The starting design was a nanobody modelled against an unannotated protein from an Actinomycetales bacterium, with its CDR3 loop and part of its framework lying across a largely helical surface.

Target, possibly one domain of the protein: MAKAYEISVWKPHVGKRADFMKNWDEIAKIFKEIGVSDIKILEGVAGKDVGHIVIIQTFKNLTDNGKINDAIGENAKVKAWMKKHAKDDFATMISHDLYADA

Starting nanobody: QVQLQESGGGLVQAGGSLRLSCAASGRTGSSYSMAWFRQTPGKEREFVAAISMSDGSTLYADSVKGRLTISRGNAKNTVSLQMNVLKPDDTAVYYCAARVYGIFGLTEYWGQGTQVTVSS

Modelled complex:
């Protein structure tokens, strides 16, 4: 089965880049515990995403993406993280898309 | 996709009240939260209040405690913000936000905002 990739692109607010990255470092550990295969956090260096943060989450396939996202939605640690960070406004999500190997 | 539509903004005298509403349409899943933020020109967007749509727990900014109340609305996937004893400092564009678990995991949506103006 073809691997699946969730790709989200974020524009950090002025002075909030480090806070955004710290929040993602926290949640990425929880996502990996649940079963996300890999998480890459990239910075745009040229082109349309210069200065943006690009997050790539890798899954075994589209079925696995669905199972893991259902598990994320039920997970107590994810719910706790959401409540802890409910007031945070550190970046704007520009896009969030799902891909698979061609 | 989730779309958010705010309503209820307007002009009100200091000491008055307004009720803002926000409706979410589209796929929200079983666990998500909704929040209000506000912004005045030239300033950072400021957190006002949040509510978990699954269990109703709330969080408020210190500056609004006791005056503003967030609640789940009567209609599905709605929240409201009851705003009492309004002050000129409450003048802002109020944005509704949702943090949603869906096919793409955690996703964040924002409404277009509704203007609240409090005259002295």
């Amino acid at each position: 089965m073809a691997k699946a990739y969730e790709i989200s692109v974020w524009k950090p607010h002025v002075g909030k880049r480090a806070d955004f990255m710290k929040n993602w470092d926290e949640i990425a550990k929880i996502f990996k515990e649940i079963g996300v295969s890999d998480i890459k956090i990239l910075e745009g260096v040229a082109g349309k995403d210069v200065g943006h943060i690009v997050i790539i989450q890798t899954f075994k396939n589209l079925t696995d993406n669905g199972k893991i996202n259902d598990a994320i939605g039920e997970n107590a640690k994810v719910k706790a993280w959401m409540k802890k960070h409910a007031k945070d406004d550190f970046a704007t999500m520009i896009s969030h898309d799902l891909y698979a190997d061609a | 996709q989730v779309q958010l539509q705010e309503s209820g903004g307007g002009l009100v005298q200091a000491g008055g009240s307004l009720r803002l509403s926000c409706a979410a349409s589209g796929r929200t899943g079983s666990s998500y939260s909704m929040a209000w933020f506000r912004q005045t020109p030239g300033k950072e967007r400021e957190f006002v209040a949040a509510i978990s749509m699954s269990d109703g727990s709330t969080l408020y900014a210190d500056s609004v405690k006791g005056r503003l109340t967030i609640s789940r609305g009567n209609a599905k996937n709605t929240v409201s913000l009851q705003m009492n004893v309004l002050k000129p400092d409450d003048t802002a564009v109020y944005y509704c936000a949702a943090r949603v678990y869906g096919i793409f995991g955690l996703t964040e949506y924002w409404g277009q905002g509704t203007q609240v103006t409090v005259s002295s």

Residues are numbered sequentially along each chain, not by an antibody scheme. In CDR3, Y101 and L106 leaned on the target helix around M82, R99 hydrogen-bonded to target backbone, and F104 and T107 met target H96. Framework residues E44 and R45 formed salt bridges with target K16 and D89. All structures and binding effects here are computed rather than measured, and could be mistaken.

## S30→I + F104→Y

S30 in CDR1 grazed target E74, while F104 rested against target H96 and L98. Together, these swaps left predicted affinity about where it was. I30 pressed on target E74, and Y104 kept a backbone hydrogen bond to target H96 but lost the ring's packing. Gains and losses may have cancelled.

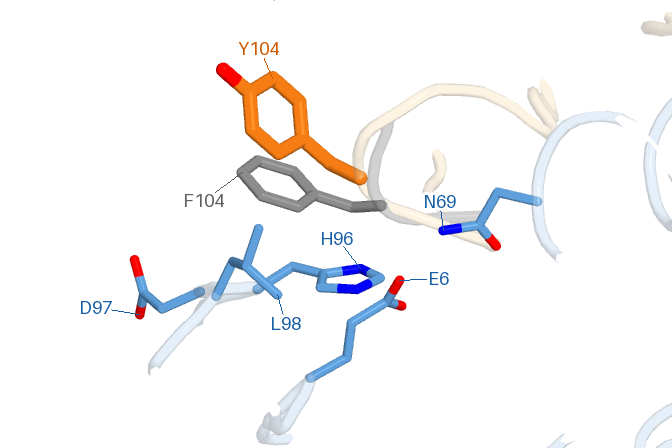
F104→Y near target H96 and L98, with the old side chain gray, the new one orange and target residues blue. The close-ups each come from a single predicted structure, whose polar contacts are dashed; the discussion ignores those that don't recur across predictions.

## S31→I + D55→N

S31 in CDR1 hydrogen-bonded to the backbone of target G73, and D55 in CDR2 paired with target K83. The variant was predicted to bind far more loosely than the running best, still the starting design. It could not be placed reliably. Losing the hydroxyl, the charge or both may have been responsible.

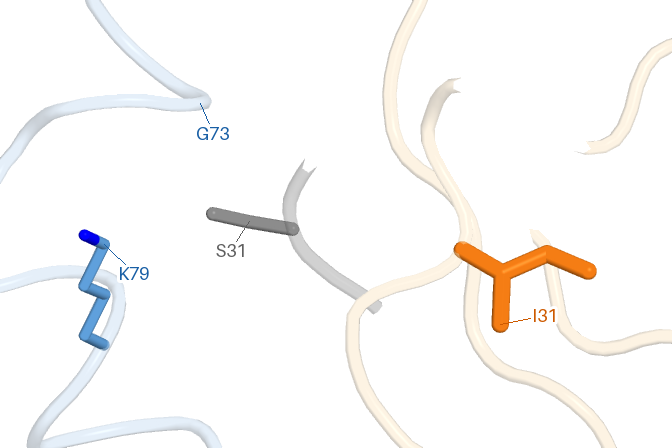
S31→I laid onto the earlier design's pose, near target G73 and K79.

## R99→K

R99 hydrogen-bonded to the backbone of target H85, A86 and D88. The short version: likely no change in predicted binding. Lysine kept only the bond to target D88, suggesting that a long, positive side chain could serve without arginine's whole network.

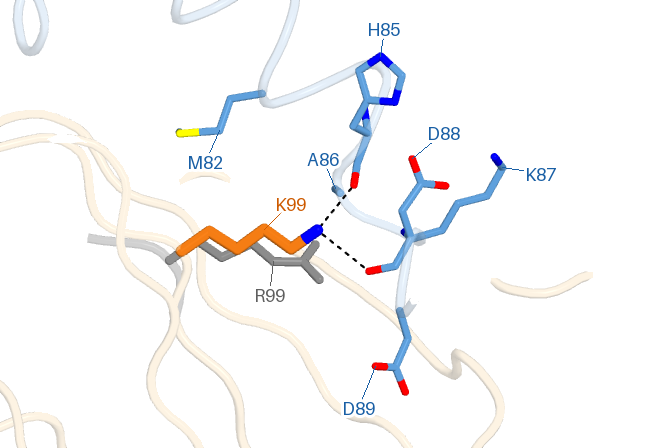
R99→K beside target H85, A86 and D88.

## F104→Y + G105→R

F104 lay against target H96 and L98, and neighbouring G105 brushed target E6 and N69. Here's what the pair did: it sharply lowered predicted affinity. No dependable pose emerged. Since Y104 had been tolerated in another pairing, suspicion falls on the bulky arginine, though it was not tested alone.

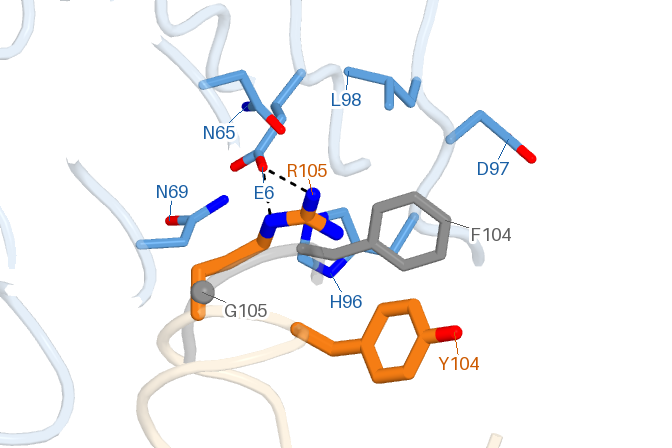
F104→Y + G105→R near target E6, N69 and H96.

## R99→V + I103→K

R99 held the target backbone around A86, while the backbone of I103, also in CDR3, bonded to target N69. The result was a much looser predicted binder than the running best. Its position on the target was uncertain. Valine cannot make arginine's side-chain hydrogen bonds, but the added lysine could also have hurt.

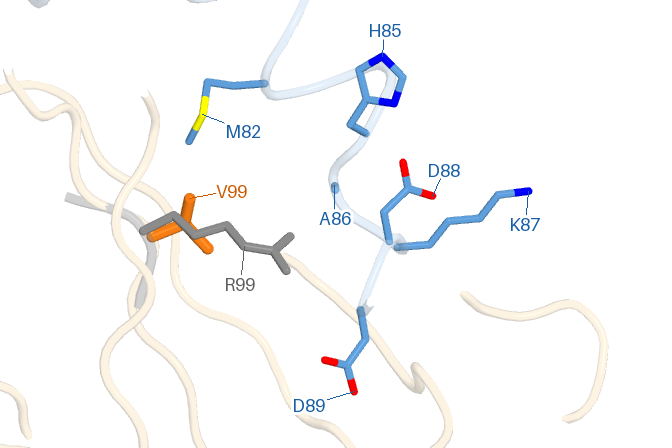
R99→V laid onto the earlier design's pose, near target H85, A86 and D88.

## T107→L

T107 touched target M93 and hydrogen-bonded to target H96, both strand residues. In brief, the prediction was worse binding. Leucine contacted both but lost the hydrogen bond, and a new one between binder S57 and target K83 did not compensate. The smaller, polar threonine seems the better fit.

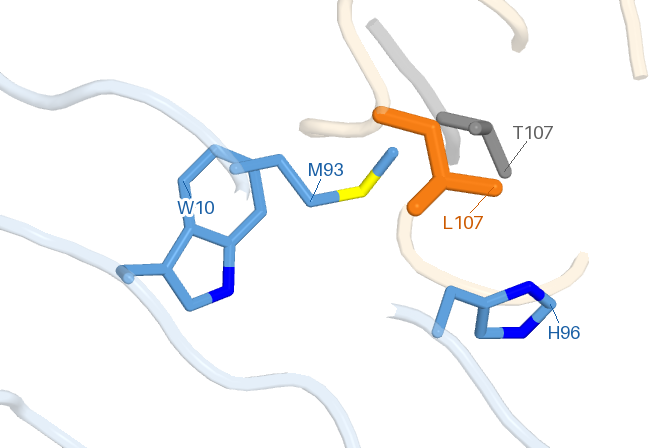
T107→L beside target W10, M93 and H96.

## Y101→W

Y101 nestled among target I72, G73, V78 and M82. Enlarging the ring kept computed affinity roughly unchanged. Tryptophan retained those partners and reached target F31, so this greasy patch apparently had room for it but offered no reward.

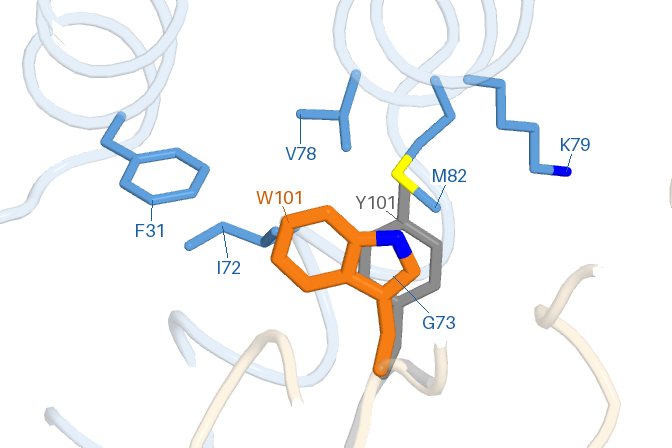
Y101→W among target F31, I72, V78 and M82.

## L59→M

L59 in CDR2 only skimmed target A86 and K87. With methionine, the variant was modelled as about as tight a binder as the running best. The flexible side chain also approached target K83 and K84, but every contact stayed faint, as might be expected at an interface's rim.

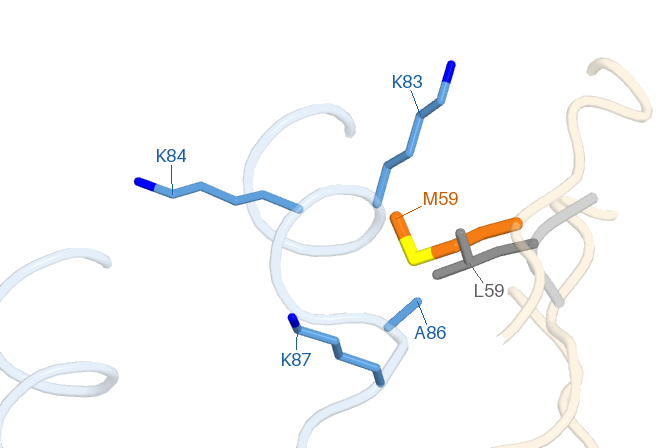
L59→M near target K83, K84, A86 and K87.

## D55→F + Y101→A

D55 made the salt bridge to target K83, and Y101 covered the patch around target V78. The short version: likely worse binding, as modelled. F55 merely grazed target K79, and A101 reached only target M82. A charge pair and broad packing went together, so the cost cannot be divided between them.

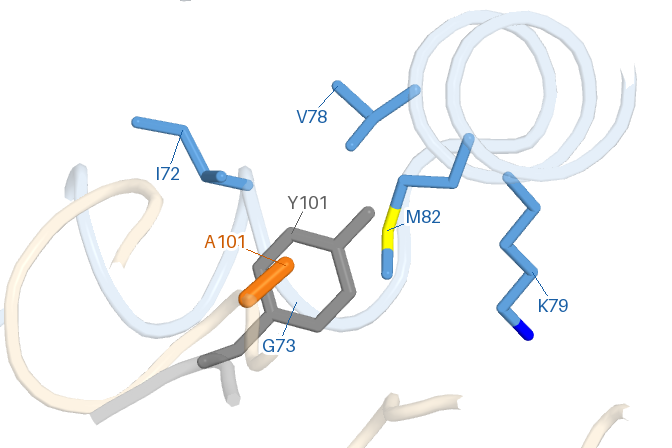
Y101→A beside target I72, V78 and M82.

## A50→P + G105→L

A50 in CDR2 lightly touched target A86, as G105 did target E6 and N69. These swaps cut predicted affinity steeply. Yet P50 packed against target A86, and L105 reached target E6, F31, Q57, F59 and I72, although binder F104 lost its bond to target H96. The contacts do not readily explain the drop; backbone strain from either swap is one possibility.

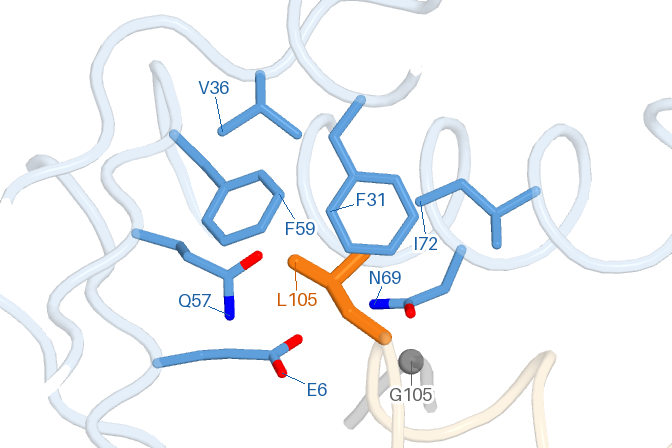
G105→L among target E6, F31, Q57, F59 and I72.

## L106→N + E108→T

L106 sat against target W81 and M82, while E108 in CDR3 skirted target W10, A91 and M93. This variant was predicted to hold the target far more loosely than the running best. It had no trustworthy pose. Putting polar asparagine against a hydrophobic surface is a plausible cause, though T108 may have contributed.

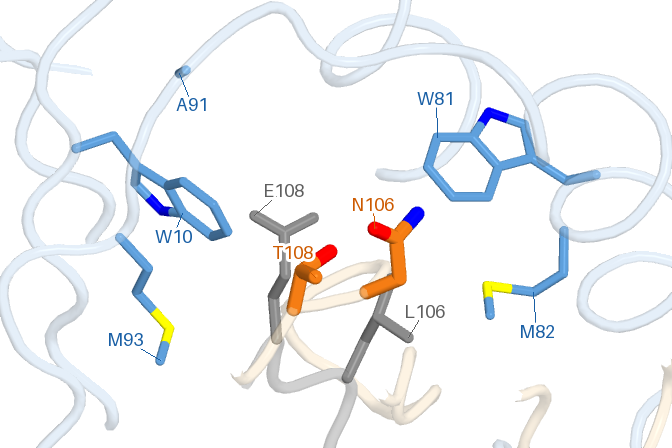
L106→N + E108→T laid onto the earlier design's pose, near target W10, W81, M82 and M93.

## Y101→R

Y101's ring lay over target I72, G73, V78 and M82. Put briefly, predicted binding was far worse. The complex could not be modelled with confidence, but this swap stood alone, and the likely lesson is that a nonpolar patch accepts a ring much more readily than a charge.

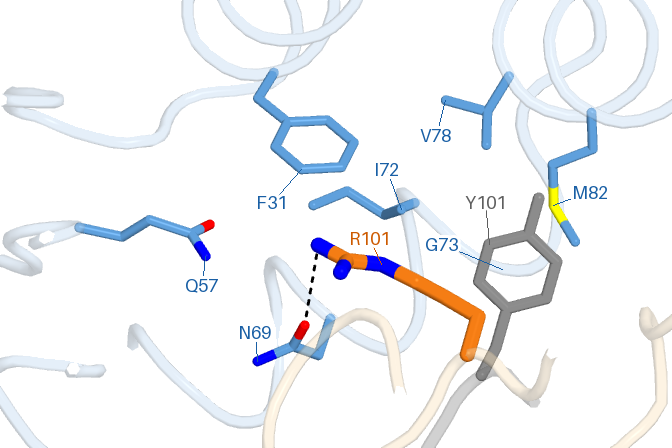
Y101→R near target F31, I72, V78 and M82.

## I103→N

I103 bonded to target N69 through its backbone, with no notable packing from its side chain. Here's what asparagine did: it raised predicted affinity, and the variant became the running best. N103 only brushed target N69. Binder F104 gained packing against target E6, while the hydrogen bonds from R99 to target H85 and F104 to target H96 disappeared. Those contacts do not explain the gain; perhaps a polar side chain suited a spot with little to bury.

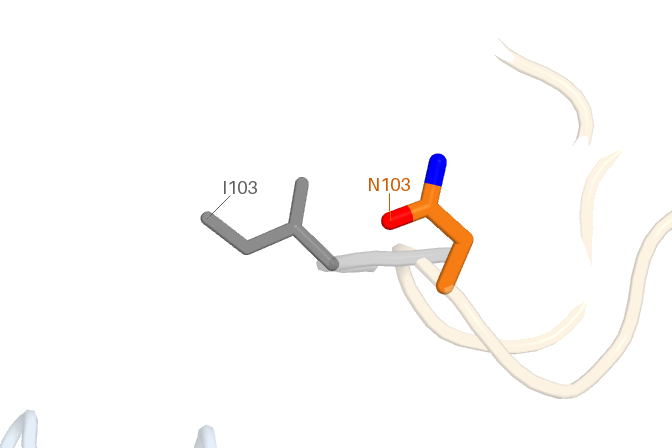
I103→N, with no target residue close enough to be drawn.

## Y101→W alongside N103

With N103 carried forward, Y101 touched target G73, V78 and M82. Tryptophan now gave a looser predicted binder than the running best. It gained target F31 and I72 but let go of G73, while binder F104 left target E6 and binder L106 left target M82. A ring tolerated earlier may have displaced its neighbours in the altered loop.

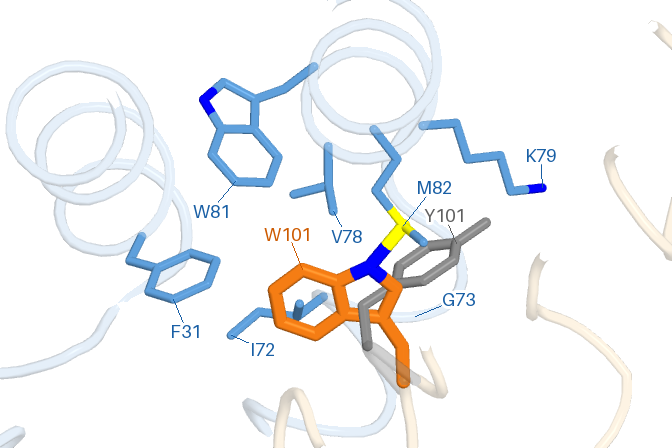
Y101→W among target F31, I72, V78 and M82.

## R99→I + G105→H

R99 now bonded to the backbone of target A86 and D88, and G105's backbone to target N69. The short version: much worse predicted binding. No convincing placement was found. Removing a hydrogen-bond donor and crowding the glycine site are both reasonable explanations.

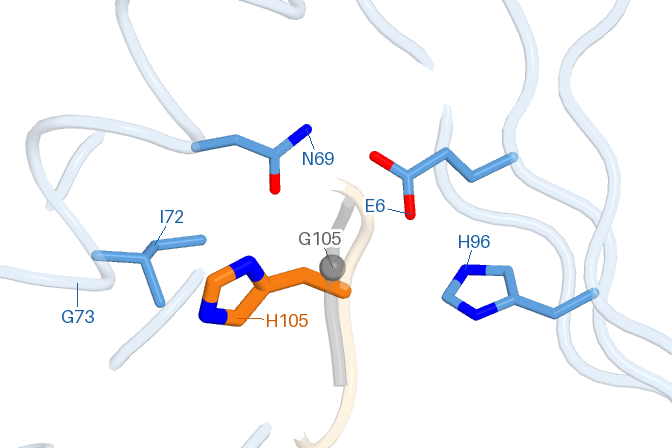
G105→H near target E6, N69 and H96.

## R99→K alongside N103

R99's partners were still the backbone of target A86 and D88. Lysine left expected affinity essentially unchanged, and arginine stayed. K99 bonded to the backbone of target H85 and D88 and lay against target M82, again suggesting that either positive side chain could do this job.

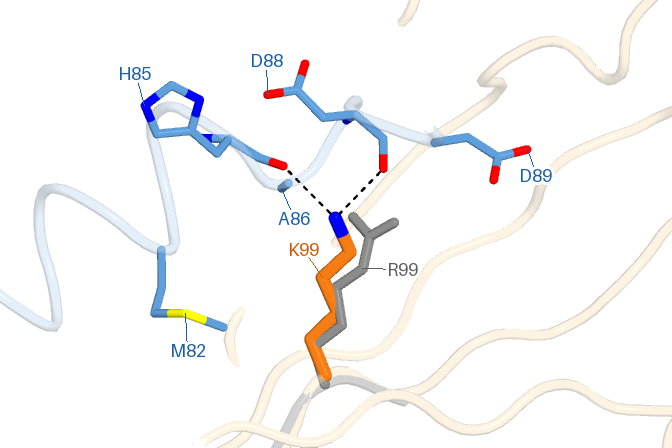
R99→K beside target M82, H85 and D88.

## S52→D

S52 in CDR2 made only glancing contact with target K83. The variant was predicted to bind more tightly than the running best, and replaced it. D52 packed against target K83, while binder S54 gained a hydrogen bond and binder D55 a salt bridge, both to target K79. Binder L106 also reached target I27. Extra negative charge probably suited this lysine-rich helix face.

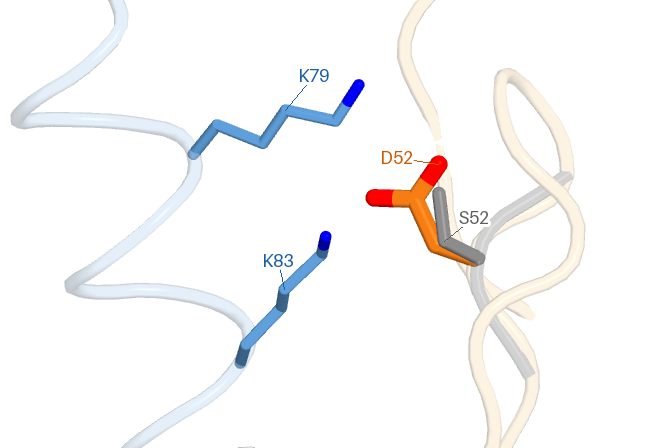
S52→D beside target K79 and K83.

## G105→Y

In the running best, now carrying D52 and N103, G105's backbone bonded to target N69. In short, the prediction was worse binding. Tyrosine packed against target E6 and H96 and bonded to the latter's backbone, but the bond to target N69 vanished, as did binder F104's contact with target E6. This lone swap supports the idea that the loop benefits from glycine's small size or flexibility.

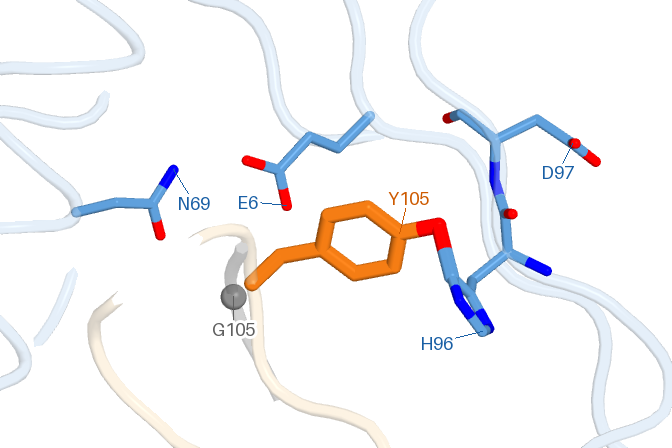
G105→Y near target E6, N69 and H96.

## A50→L + D52→E

A50 scarcely reached target A86, and D52 rested on target K83. Here's what the pair did: it raised predicted affinity, giving a new running best. L50 packed against target A86, while E52 had no stable partner. Binder N103 gained a backbone-to-backbone bond with target N69 and a hydrogen bond to target D70, and binder T107 packed against target H96. Meanwhile, D55 lost its bridge to target K83, and F104 its packing on target E6 and H96. Leucine may have filled a gap while glutamate preserved the charge, but neither can be credited alone.

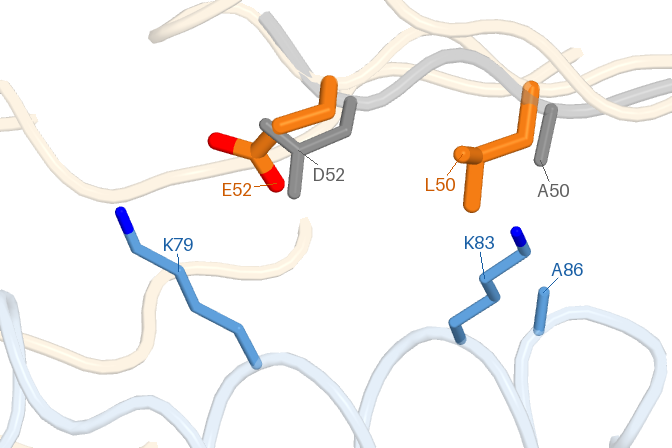
A50→L + D52→E near target K79, K83 and A86.

## The resulting design

The best design carried A50→L + S52→E + I103→N. It was predicted to bind far better than the start, with a confidently modelled interface.

Final nanobody: QVQLQESGGGLVQAGGSLRLSCAASGRTGSSYSMAWFRQTPGKEREFVALIEMSDGSTLYADSVKGRLTISRGNAKNTVSLQMNVLKPDDTAVYYCAARVYGNFGLTEYWGQGTQVTVSS

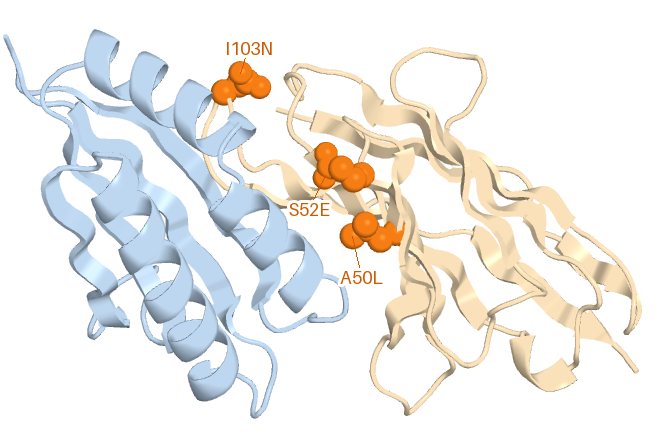
The final complex, with the target pale blue, the binder pale orange and side chains that differ from the start as orange spheres.

The predictions favor an interface built around CDR3. They point to an aromatic residue at binder position 101, preferably tyrosine, against target V78 and M82, and arginine or lysine at 99 for the target backbone around D88. Asparagine suited 103, glycine 105 and threonine 107. Binder L106 ended up among target W24, F31 and W81, which argues for keeping it hydrophobic.

In CDR2, the predictions favor an acidic residue at 52 near the target's lysines, with the best result pairing glutamate there with leucine at 50. Binder S31 kept its bond to target G73. Framework residues F37, E44, R45, F47 and W110 held the target loops around K16 and D89, though none was varied.

The predictions argue against a positive charge at binder position 101, bulk at 105 and leucine at 107. Less certainly, because the swaps came in pairs, they also discourage a nonpolar residue at 99 or a polar one at 106. Extra contacts alone were a poor guide: larger CDR3 side chains often touched more of this target without improving predicted binding.